# A minibinder against a PepSY domain-containing protein

The target is a PepSY domain-containing protein from Xanthomonadaceae.

Target sequence: MRRWILATSLALSACAAHADGLQNKWRLEISGNAESAGQIVVQVAPEKGEPIRATTQVAAGRAENAVARDIGTALQMVASNRYSVEVDDGEDVLVKKREGERDFAVTVIENTVQGVRVDIDAE

Starting binder sequence: SETLEKLRKLLEKYKTTEDDDEANAALNVMVKEYAAAGGGDSPEAKAIKAMIDEAWEARAQVKKQRRLRKKNSLLG

A model of the two together, with the target as the first chain:
């Protein structure tokens, strides 16, 4: 039941919010320390064009500000020509489109790191 | 090494520049060298990642100081 409800809400929200939720900048808020090793996959998806995925490997014991830097590094590697990346206030990652790029959405495709949460907010 | 020396100079530029495009270009060189060094397993890659972590920390401080200068200007 919970999986069914979440899947339905996500599909409706993602489809409708994708159309309405595209922004010129997004903030990723990292909270909690890594209680396990794992990976975090962040997708940056413009209105049109191929999405970009940044995969971050996280070691157990990593503090939230270090995880933010790791995510920032992964994004800088794959997305820096289309999006500017900043690590703000220690544990936030700010992603802004460059001139000429379309508005975009950010989603967390995968997070296997226990204890770490990544919240996506519009700026 | 010659690479690490180059990157330390870029790190210093990144720490001090007020030009965001210049800062982005310097950081891009650092992350490209990190990937070329094997992405985390070698001593060279670990040294480069430590510089990148230091860069992120320093840039956050630059941005904080900009906000404080703007706030003080508006308040003063």
């Amino acid at each position: 039941m919970r999986r069914w409800i979440l899947a339905t809400s996500l599909a409706l929200s993602a489809c409708a919010a994708h159309a309405d939720g595209l922004q010129n900048k997004w903030r990723l808020e990292i909270s909690g320390n890594a209680e396990s090793a794992g990976q975090i996959v962040v997708q940056v998806a413009p209105e049109k064009g191929e999405p970009i995925r940044a995969t971050t490997q996280v070691a157990a014991g990593r503090a939230e500000n270090a995880v933010a830097r790791d995510i920032g590094t992964a994004l800088q590697m794959v997305a820096s020509n289309r999006y500017s990346v900043e690590v703000d206030d220690g544990e936030d990652v700010l992603v802004k489109k460059r001139e000429g790029e379309r508005d975009f959405a950010v989603t967390v495709i995968e997070n296997t790191v226990q204890g770490v949460r990544v919240d996506i907010d519009a700026e | 090494s010659e690479t690490l020396e180059k990157l330390r100079k870029l790190l210093e530029k990144y720490k001090t520049t007020e030009d965001d495009d210049e800062a982005n270009a310097a950081l891009n060189v650092m992350v490209k060298e990190y990937a070329a060094a094997g992405g985390g397993d070698s001593p060279e890659a670990k040294a480069i990642k430590a510089m990148i972590d230091e860069a992120w920390e320093a840039r956050a401080q630059v941005k904080k100081q900009r906000r404080l200068r703007k706030k003080n200007s508006l308040l003063g």

Binding has not been measured; every structure and outcome here is a computed prediction.

## Helix 3 and the target's arginines

With D53N/A60G/K63R/R67H, the binder is expected to bind far less tightly than the starting design, which remains the incumbent. All four swaps lie in binder helix 3. There Asp53 forms salt bridges with the target's Arg62 and Arg69, Lys63 pairs with the target's Glu86, Ala60 grazes the target's Val87, and Arg67 has no regular partner. Asparagine keeps the shape of aspartate but loses its charge, and glycine tends to loosen a helix. Either could contribute, but the variant has no reliable modelled position from which to read new contacts.

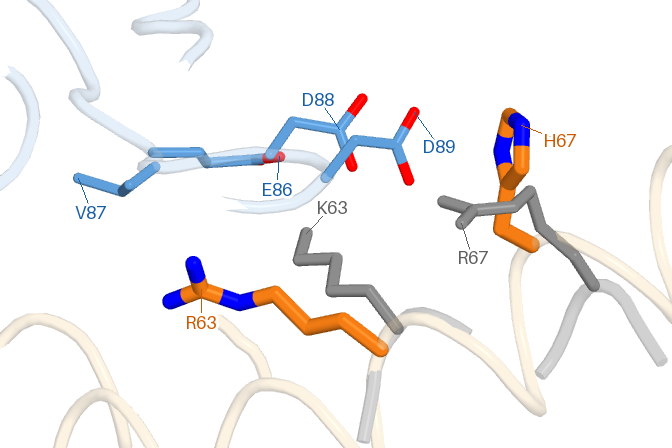
K63R and R67H on the incumbent's pose, with old side chains in gray, new ones in orange, and target Glu86, Val87, Asp88 and Asp89 in blue. Only one of the repeated predictions is pictured each time, with dashes for its possible hydrogen bonds; the text counts only contacts that most of the models share.

For L27M/D53E/E57P/R67L, the prediction is much poorer binding. In the incumbent, Leu27 of helix 2 rests against the target's Gln76, while Glu57 joins Asp53 in pairing with the target's Arg69. Proline removes that glutamate's charge and interrupts the backbone hydrogen bonding of helix 3. It is a natural suspect, although the variant finds no settled placement and the other swaps cannot be cleared.

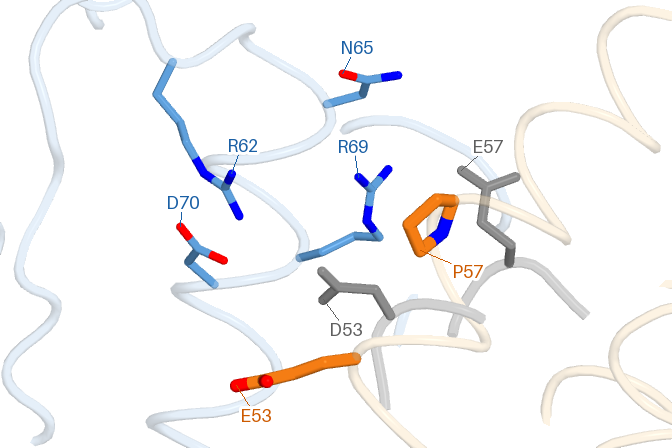
D53E and E57P beside target Arg62, Asn65, Arg69 and Asp70.

## Helix 2 along the target's helix

Against the incumbent, N24S/L27R/I52L/R67A is predicted to be far weaker. The binder's Asn24 normally hydrogen-bonds to the target's Gln76 and Arg98, and its Ile52 lies against the target's Thr73. Serine may be too short to keep those bonds, and arginine at binder position 27 turns a nonpolar contact into a long, charged one. These remain inferences, since the new arrangement is uncertain.

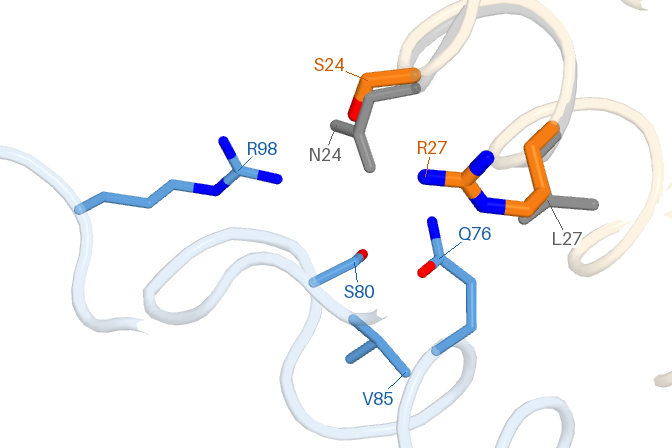
L27R and N24S on the incumbent's pose, with target Gln76, Ser80, Val85 and Arg98.

With N24D/L27F/N28H/K64Y, binding is expected to be much looser. The binder's Asn24, Leu27 and Asn28 all meet the target's Gln76, and Asn28 also hydrogen-bonds to the target's Ser80; binder Lys64 makes no lasting contact. An amide can both donate and accept hydrogen bonds, whereas aspartate only accepts them, and the new rings at 27 and 28 need more room. No dependable complex emerges, possibly because this cluster no longer fits.

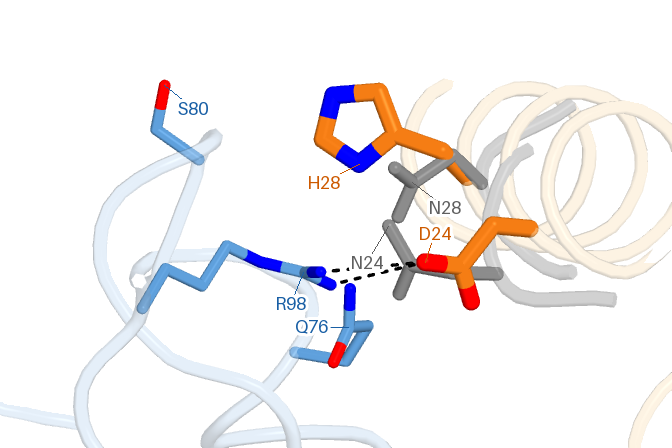
N24D and N28H near target Gln76, Ser80 and Arg98.

The Y34K/K63A variant is modelled as binding the target far worse. Binder Tyr34 had covered the target's Thr73 and Met77, a largely nonpolar surface better suited to a ring than to lysine. Alanine at binder position 63, meanwhile, cannot form the salt bridge to the target's Glu86. The model cannot place the variant with confidence, and either loss may be responsible.

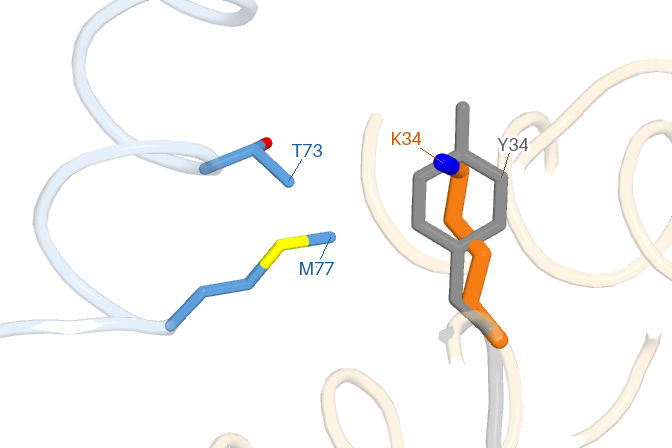
Y34K on the incumbent's pose, with target Thr73 and Met77.

## Around the binder's Val31 and Trp56

Compared with the incumbent, V31E/W56Q/E57A/A60K is far weaker in the prediction. Binder Trp56 has the broadest footprint in the interface. It lies across Arg69, Gly72, Thr73 and Gln76 of the target's helix and Val85, Glu86 and Val87 of the neighboring strand, and it hydrogen-bonds to Thr73. Glutamine can offer a hydrogen bond but little of the indole's flat surface. The design also puts a charge where binder Val31 meets the target's Gln76 and Met77, and removes an acidic partner of the target's Arg69. Its lack of a defined binding mode thus has several plausible causes.

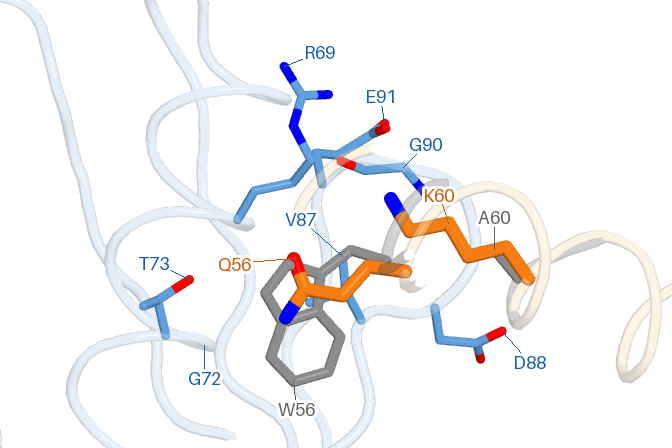
W56Q and A60K on the incumbent's pose, with target residues including Arg69, Thr73, Val87 and Asp88.

With V31N/E57Y, the binder is expected to hold the target much less tightly. Asparagine is close to valine in size, but its polar amide is a poorer companion for the target's Met77. Tyrosine cannot replace the charge that binder Glu57 presents to the target's Arg69. No clear pose is available to separate these effects.

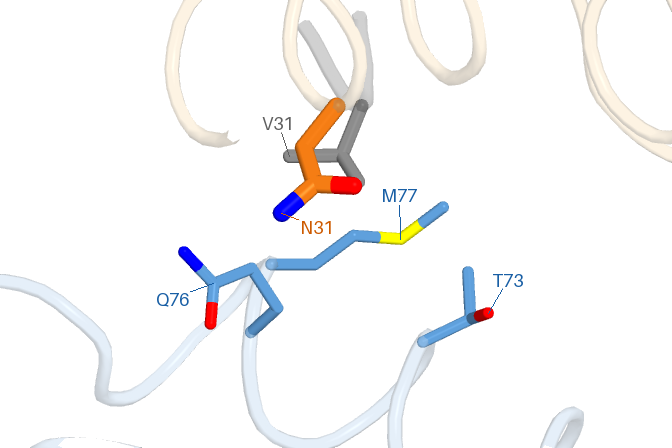
V31N on the incumbent's pose, with target Thr73, Gln76 and Met77.

For N24Y/D53W, the computed result is far worse binding. Both swaps put large aromatic groups in place of short polar ones: binder Asn24, which bonds to the target's Gln76 and Arg98, and binder Asp53, which pairs with the target's Arg62 and Arg69. Crowding and lost polar contacts are reasonable explanations, though the variant's position is unresolved.

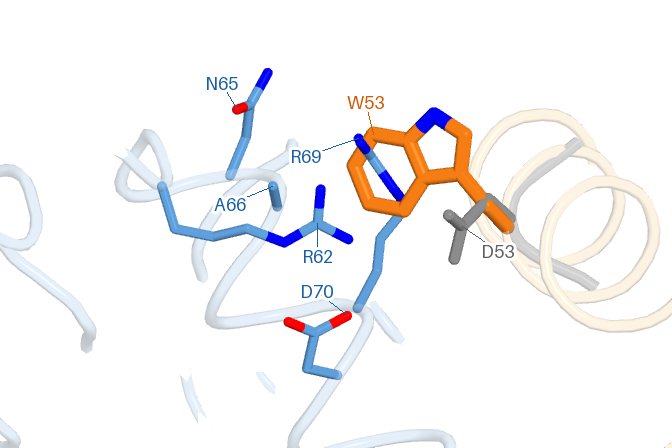
D53W on the incumbent's pose, with target residues including Arg62, Arg69 and Asp70.

Set against the incumbent, V31F/Y34M is predicted to be much weaker. The binder's Val31 and Tyr34 sit about a helical turn apart and share the target's Met77. Both replacements are hydrophobic, yet the model finds no convincing fit. Shape therefore appears to matter as well: phenylalanine may be too large for the first site, or methionine may lack the flat face useful at the second.

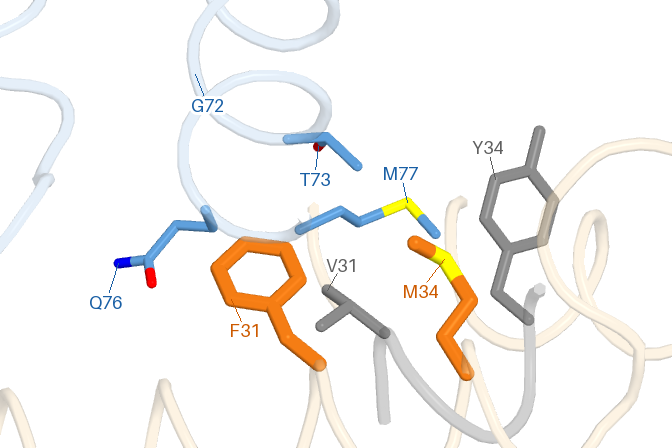
V31F and Y34M beside target Gly72, Thr73, Gln76 and Met77.

With I52T/A60S, the binder is expected to bind less tightly, though the drop is smaller than in the preceding designs. Binder Ile52 is in close contact with the target's Thr73, whereas the shorter threonine only brushes it. Binder Ser60 skims the target's Val87 much as alanine does. Reduced nonpolar packing at position 52 is the likelier cause, but that swap is not tested alone.

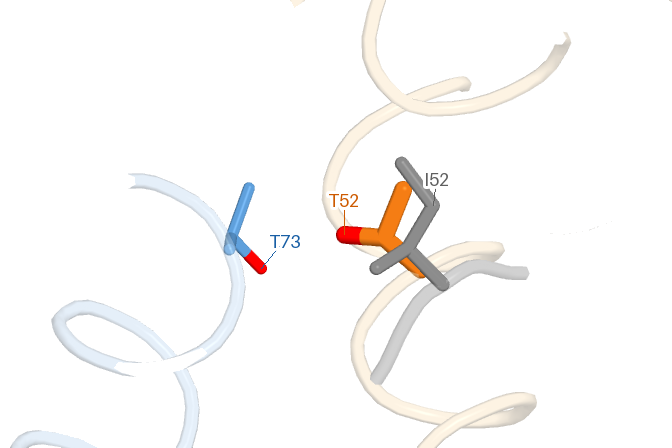
I52T next to target Thr73.

The W56P/E57N variant is predicted to bind the target far worse. Proline removes the indole that spans the target's helix and strand, and may also bend binder helix 3. Asparagine gives up the adjacent salt bridge to the target's Arg69. Packing, charge and backbone geometry all change together, which plausibly explains why no trustworthy complex is found.

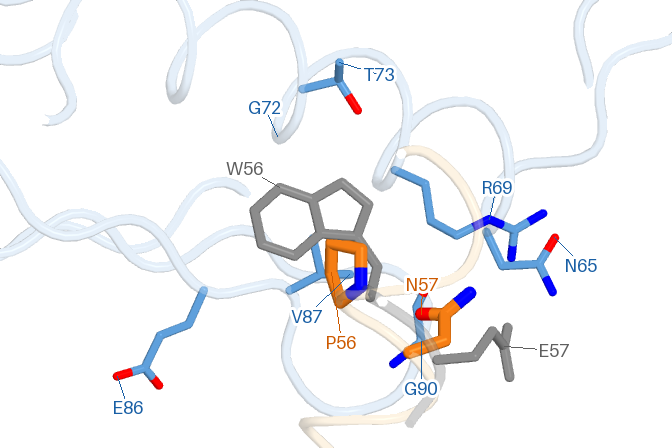
W56P and E57N on the incumbent's pose, with target residues including Arg69, Gly72, Thr73 and Val87.

## The polar flanks and binder position 34

Relative to the incumbent, N24Y/L27R/K49E/E57D is computed to be far weaker. Binder Lys49 leans on the target's Thr73 and pairs with its Asp70, but also lies near its positively charged Arg62. Glutamate could relieve that repulsion only by creating another with Asp70. The remaining swaps shorten the acid facing the target's Arg69 and alter the contacts around its Gln76. With the binding mode in doubt, no single swap can be blamed.

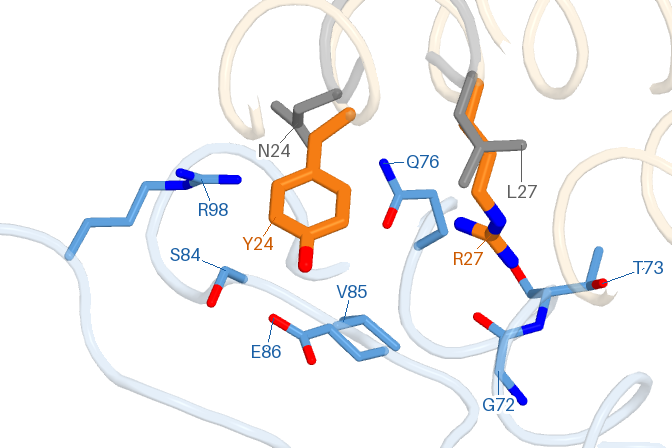
N24Y and L27R on the incumbent's pose, with target residues including Thr73, Gln76, Val85 and Arg98.

With D53E/R67Y, much looser binding is expected. Glutamate preserves the charge that binder Asp53 offers to the target's Arg62 and Arg69, and binder Arg67 has no consistent contact in the incumbent, so the old contacts do not readily explain so large a loss. The longer acid may be misaligned, or Arg67 may supply a useful long-range attraction. The variant cannot be positioned well enough to tell.

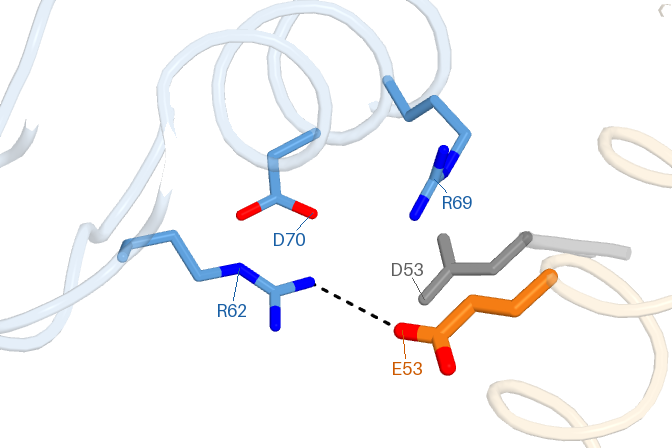
D53E among target Arg62, Arg69 and Asp70.

For T3V/A23G/Y34W/K63R, the prediction is about the same binding, and the starting design stays the incumbent. Binder positions 3 and 23 make no regular contact before or after. Binder Trp34 keeps tyrosine's contact with the target's Thr73 but loses the one with Met77. Binder Arg63 retains the salt bridge to the target's Glu86 and also lies against that residue. Exchanging one aromatic for another, and one base for another, appears to be tolerated at these sites.

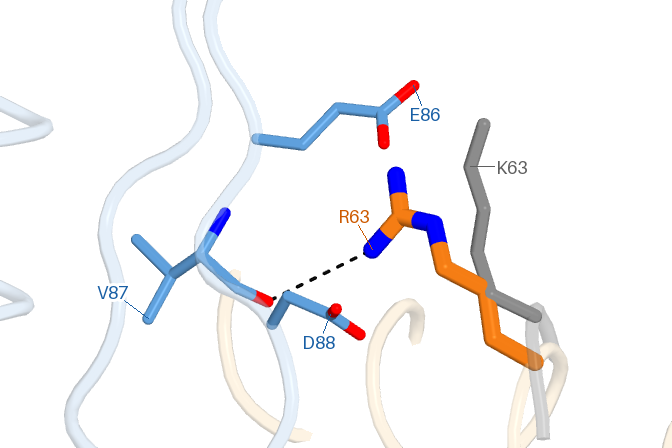
K63R beside target Glu86, Val87 and Asp88.

Against the incumbent, N24E/V31A is modelled as far weaker. Glutamate might seem a good partner for the target's Arg98, but it is longer than binder Asn24 and its side chain cannot donate a hydrogen bond to the target's Gln76. Alanine removes the methyl groups that binder Val31 presents to the target's Gln76 and Met77. Either change could account for the absence of a well-defined complex.

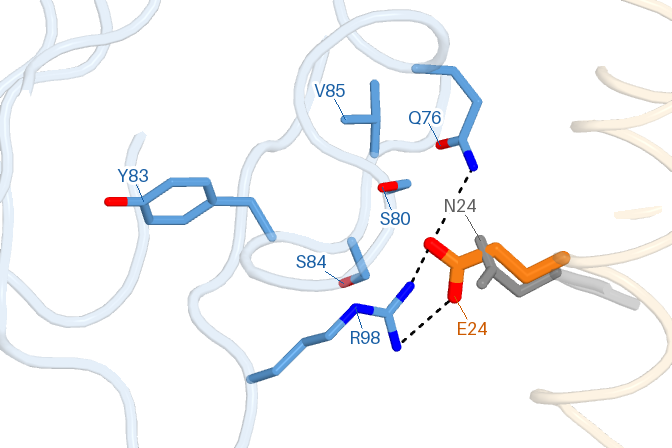
N24E near target residues including Gln76, Ser80 and Arg98.

With L4V/Y34W/K63R/N72L, the binder is expected to bind more tightly, and all four swaps pass into the new incumbent. Binder Trp34 now covers both Thr73 and Met77 of the target, as tyrosine did, but with a larger ring system. Binder Arg63 rests on the target's Glu86, although it loses the salt bridge and approaches the like charge of the target's Lys96. Binder positions 4, in helix 1, and 72, in helix 3, have no persistent contact before or after.

The contacts do not fully explain the gain, since the same Y34W/K63R pair gives no advantage alongside T3V/A23G. The accompanying swaps may affect how the helices sit or how stable they are, so the credit belongs to the combination.

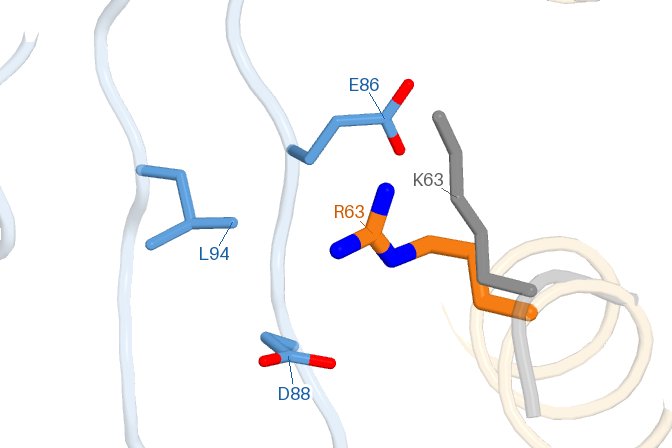
K63R with target Glu86, Asp88 and Leu94.

The D21E/A60W/R63H/R67N variant is predicted to bind far worse than this new incumbent. Before the swaps, binder Asp21 just reaches the target's Arg98, and binder Ala60 lightly touches the target's Val87 and Asp89. Binder Arg63 lies on the target's Glu86, and binder Arg67 now has a salt bridge to the target's Asp88. Replacing both arginines withdraws positive charge from an acidic stretch, while tryptophan may not fit where alanine sat. No firm placement is obtained to distinguish these possibilities.

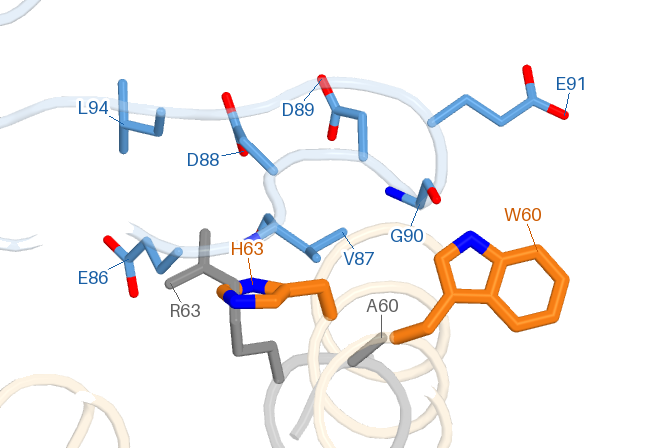
R63H and A60W beside target residues including Glu86, Val87, Asp88 and Asp89.

## The target's Gln76 and Met77

Compared with the incumbent, L27Y/N28Q is expected to be much weaker. Binder Leu27 still sits against the target's Gln76, while binder Asn28 makes only a glancing contact with it in this incumbent. Both replacements are longer and may hold helix 2 away from the target. That reading is tentative, because the variant's orientation is poorly determined.

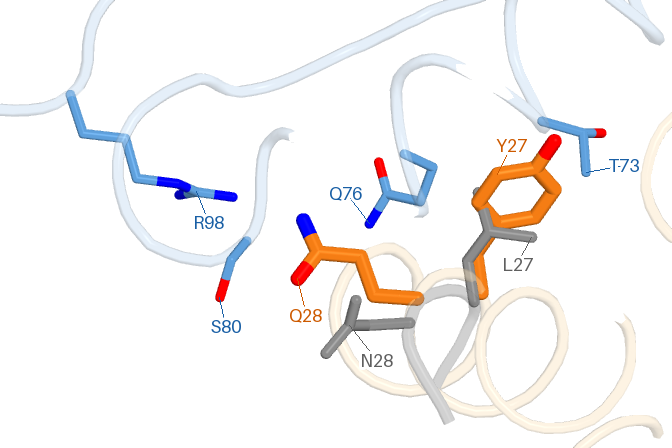
N28Q and L27Y on the incumbent's pose, with target Thr73, Gln76, Ser80 and Arg98.

With V31I/Q65R, the binder is expected to bind more tightly, and both swaps are kept. Isoleucine retains valine's branched, nonpolar character and adds one carbon. It keeps the contacts with the target's Gln76 and Met77 and extends to its Thr73. Elsewhere, binder Arg63 gains a hydrogen bond to the backbone of the target's Val87, while binder Lys49 and Ile52 lose their packing against the target's Thr73. Binder position 65 has no regular partner as either glutamine or arginine. A better fit at position 31 is thus a plausible explanation, although a contribution from the added charge cannot be excluded.

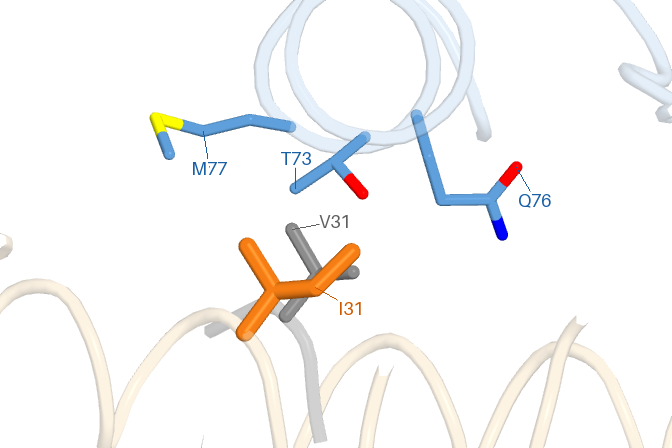
V31I against target Thr73, Gln76 and Met77.

## The interface as a whole

The best design overall carries L4V/V31I/Y34W/K63R/Q65R/N72L. It is predicted to bind better than the starting design, and its interface is modelled with confidence.

Final binder sequence: SETVEKLRKLLEKYKTTEDDDEANAALNVMIKEWAAAGGGDSPEAKAIKAMIDEAWEARAQVRKRRRLRKKLSLLG

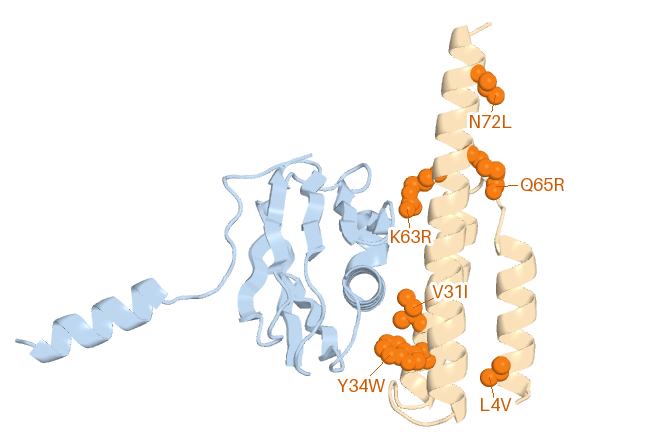
The final complex, with the target in pale blue, the binder in pale orange, and side chains that differ from the start as orange spheres.

The predictions favor a binder that covers the target's helix with closely fitted nonpolar side chains. On helix 3, Trp56 spans the target's helix and strand and hydrogen-bonds to its Thr73. On helix 2, the preferred set is leucine at 27, a medium-sized branched residue such as isoleucine at 31, and tryptophan or tyrosine at 34, together covering the target's Thr73, Gln76 and Met77. A short amide at binder position 28 adds hydrogen bonds to the target's Gln76 and Ser80. Binder Asn24 is not among the final contacts, but every design that replaces it fares much worse.

Around this center, the predictions favor complementary charges. Binder Lys49 faces the target's Asp70, binder Asp53 and Glu57 face its Arg69, and a basic residue at binder position 63 faces its Glu86, where arginine can also reach the backbone of the target's Val87.

The predictions disfavor designs that replace Trp56, put proline in helix 3, alter the acids at 53 and 57, or place bulky residues at 24, 27 and 28. The same holds for a polar, very small or aromatic side chain at 31. Because every design combines several swaps, these preferences are patterns across designs, and the effect of any one swap remains an inference.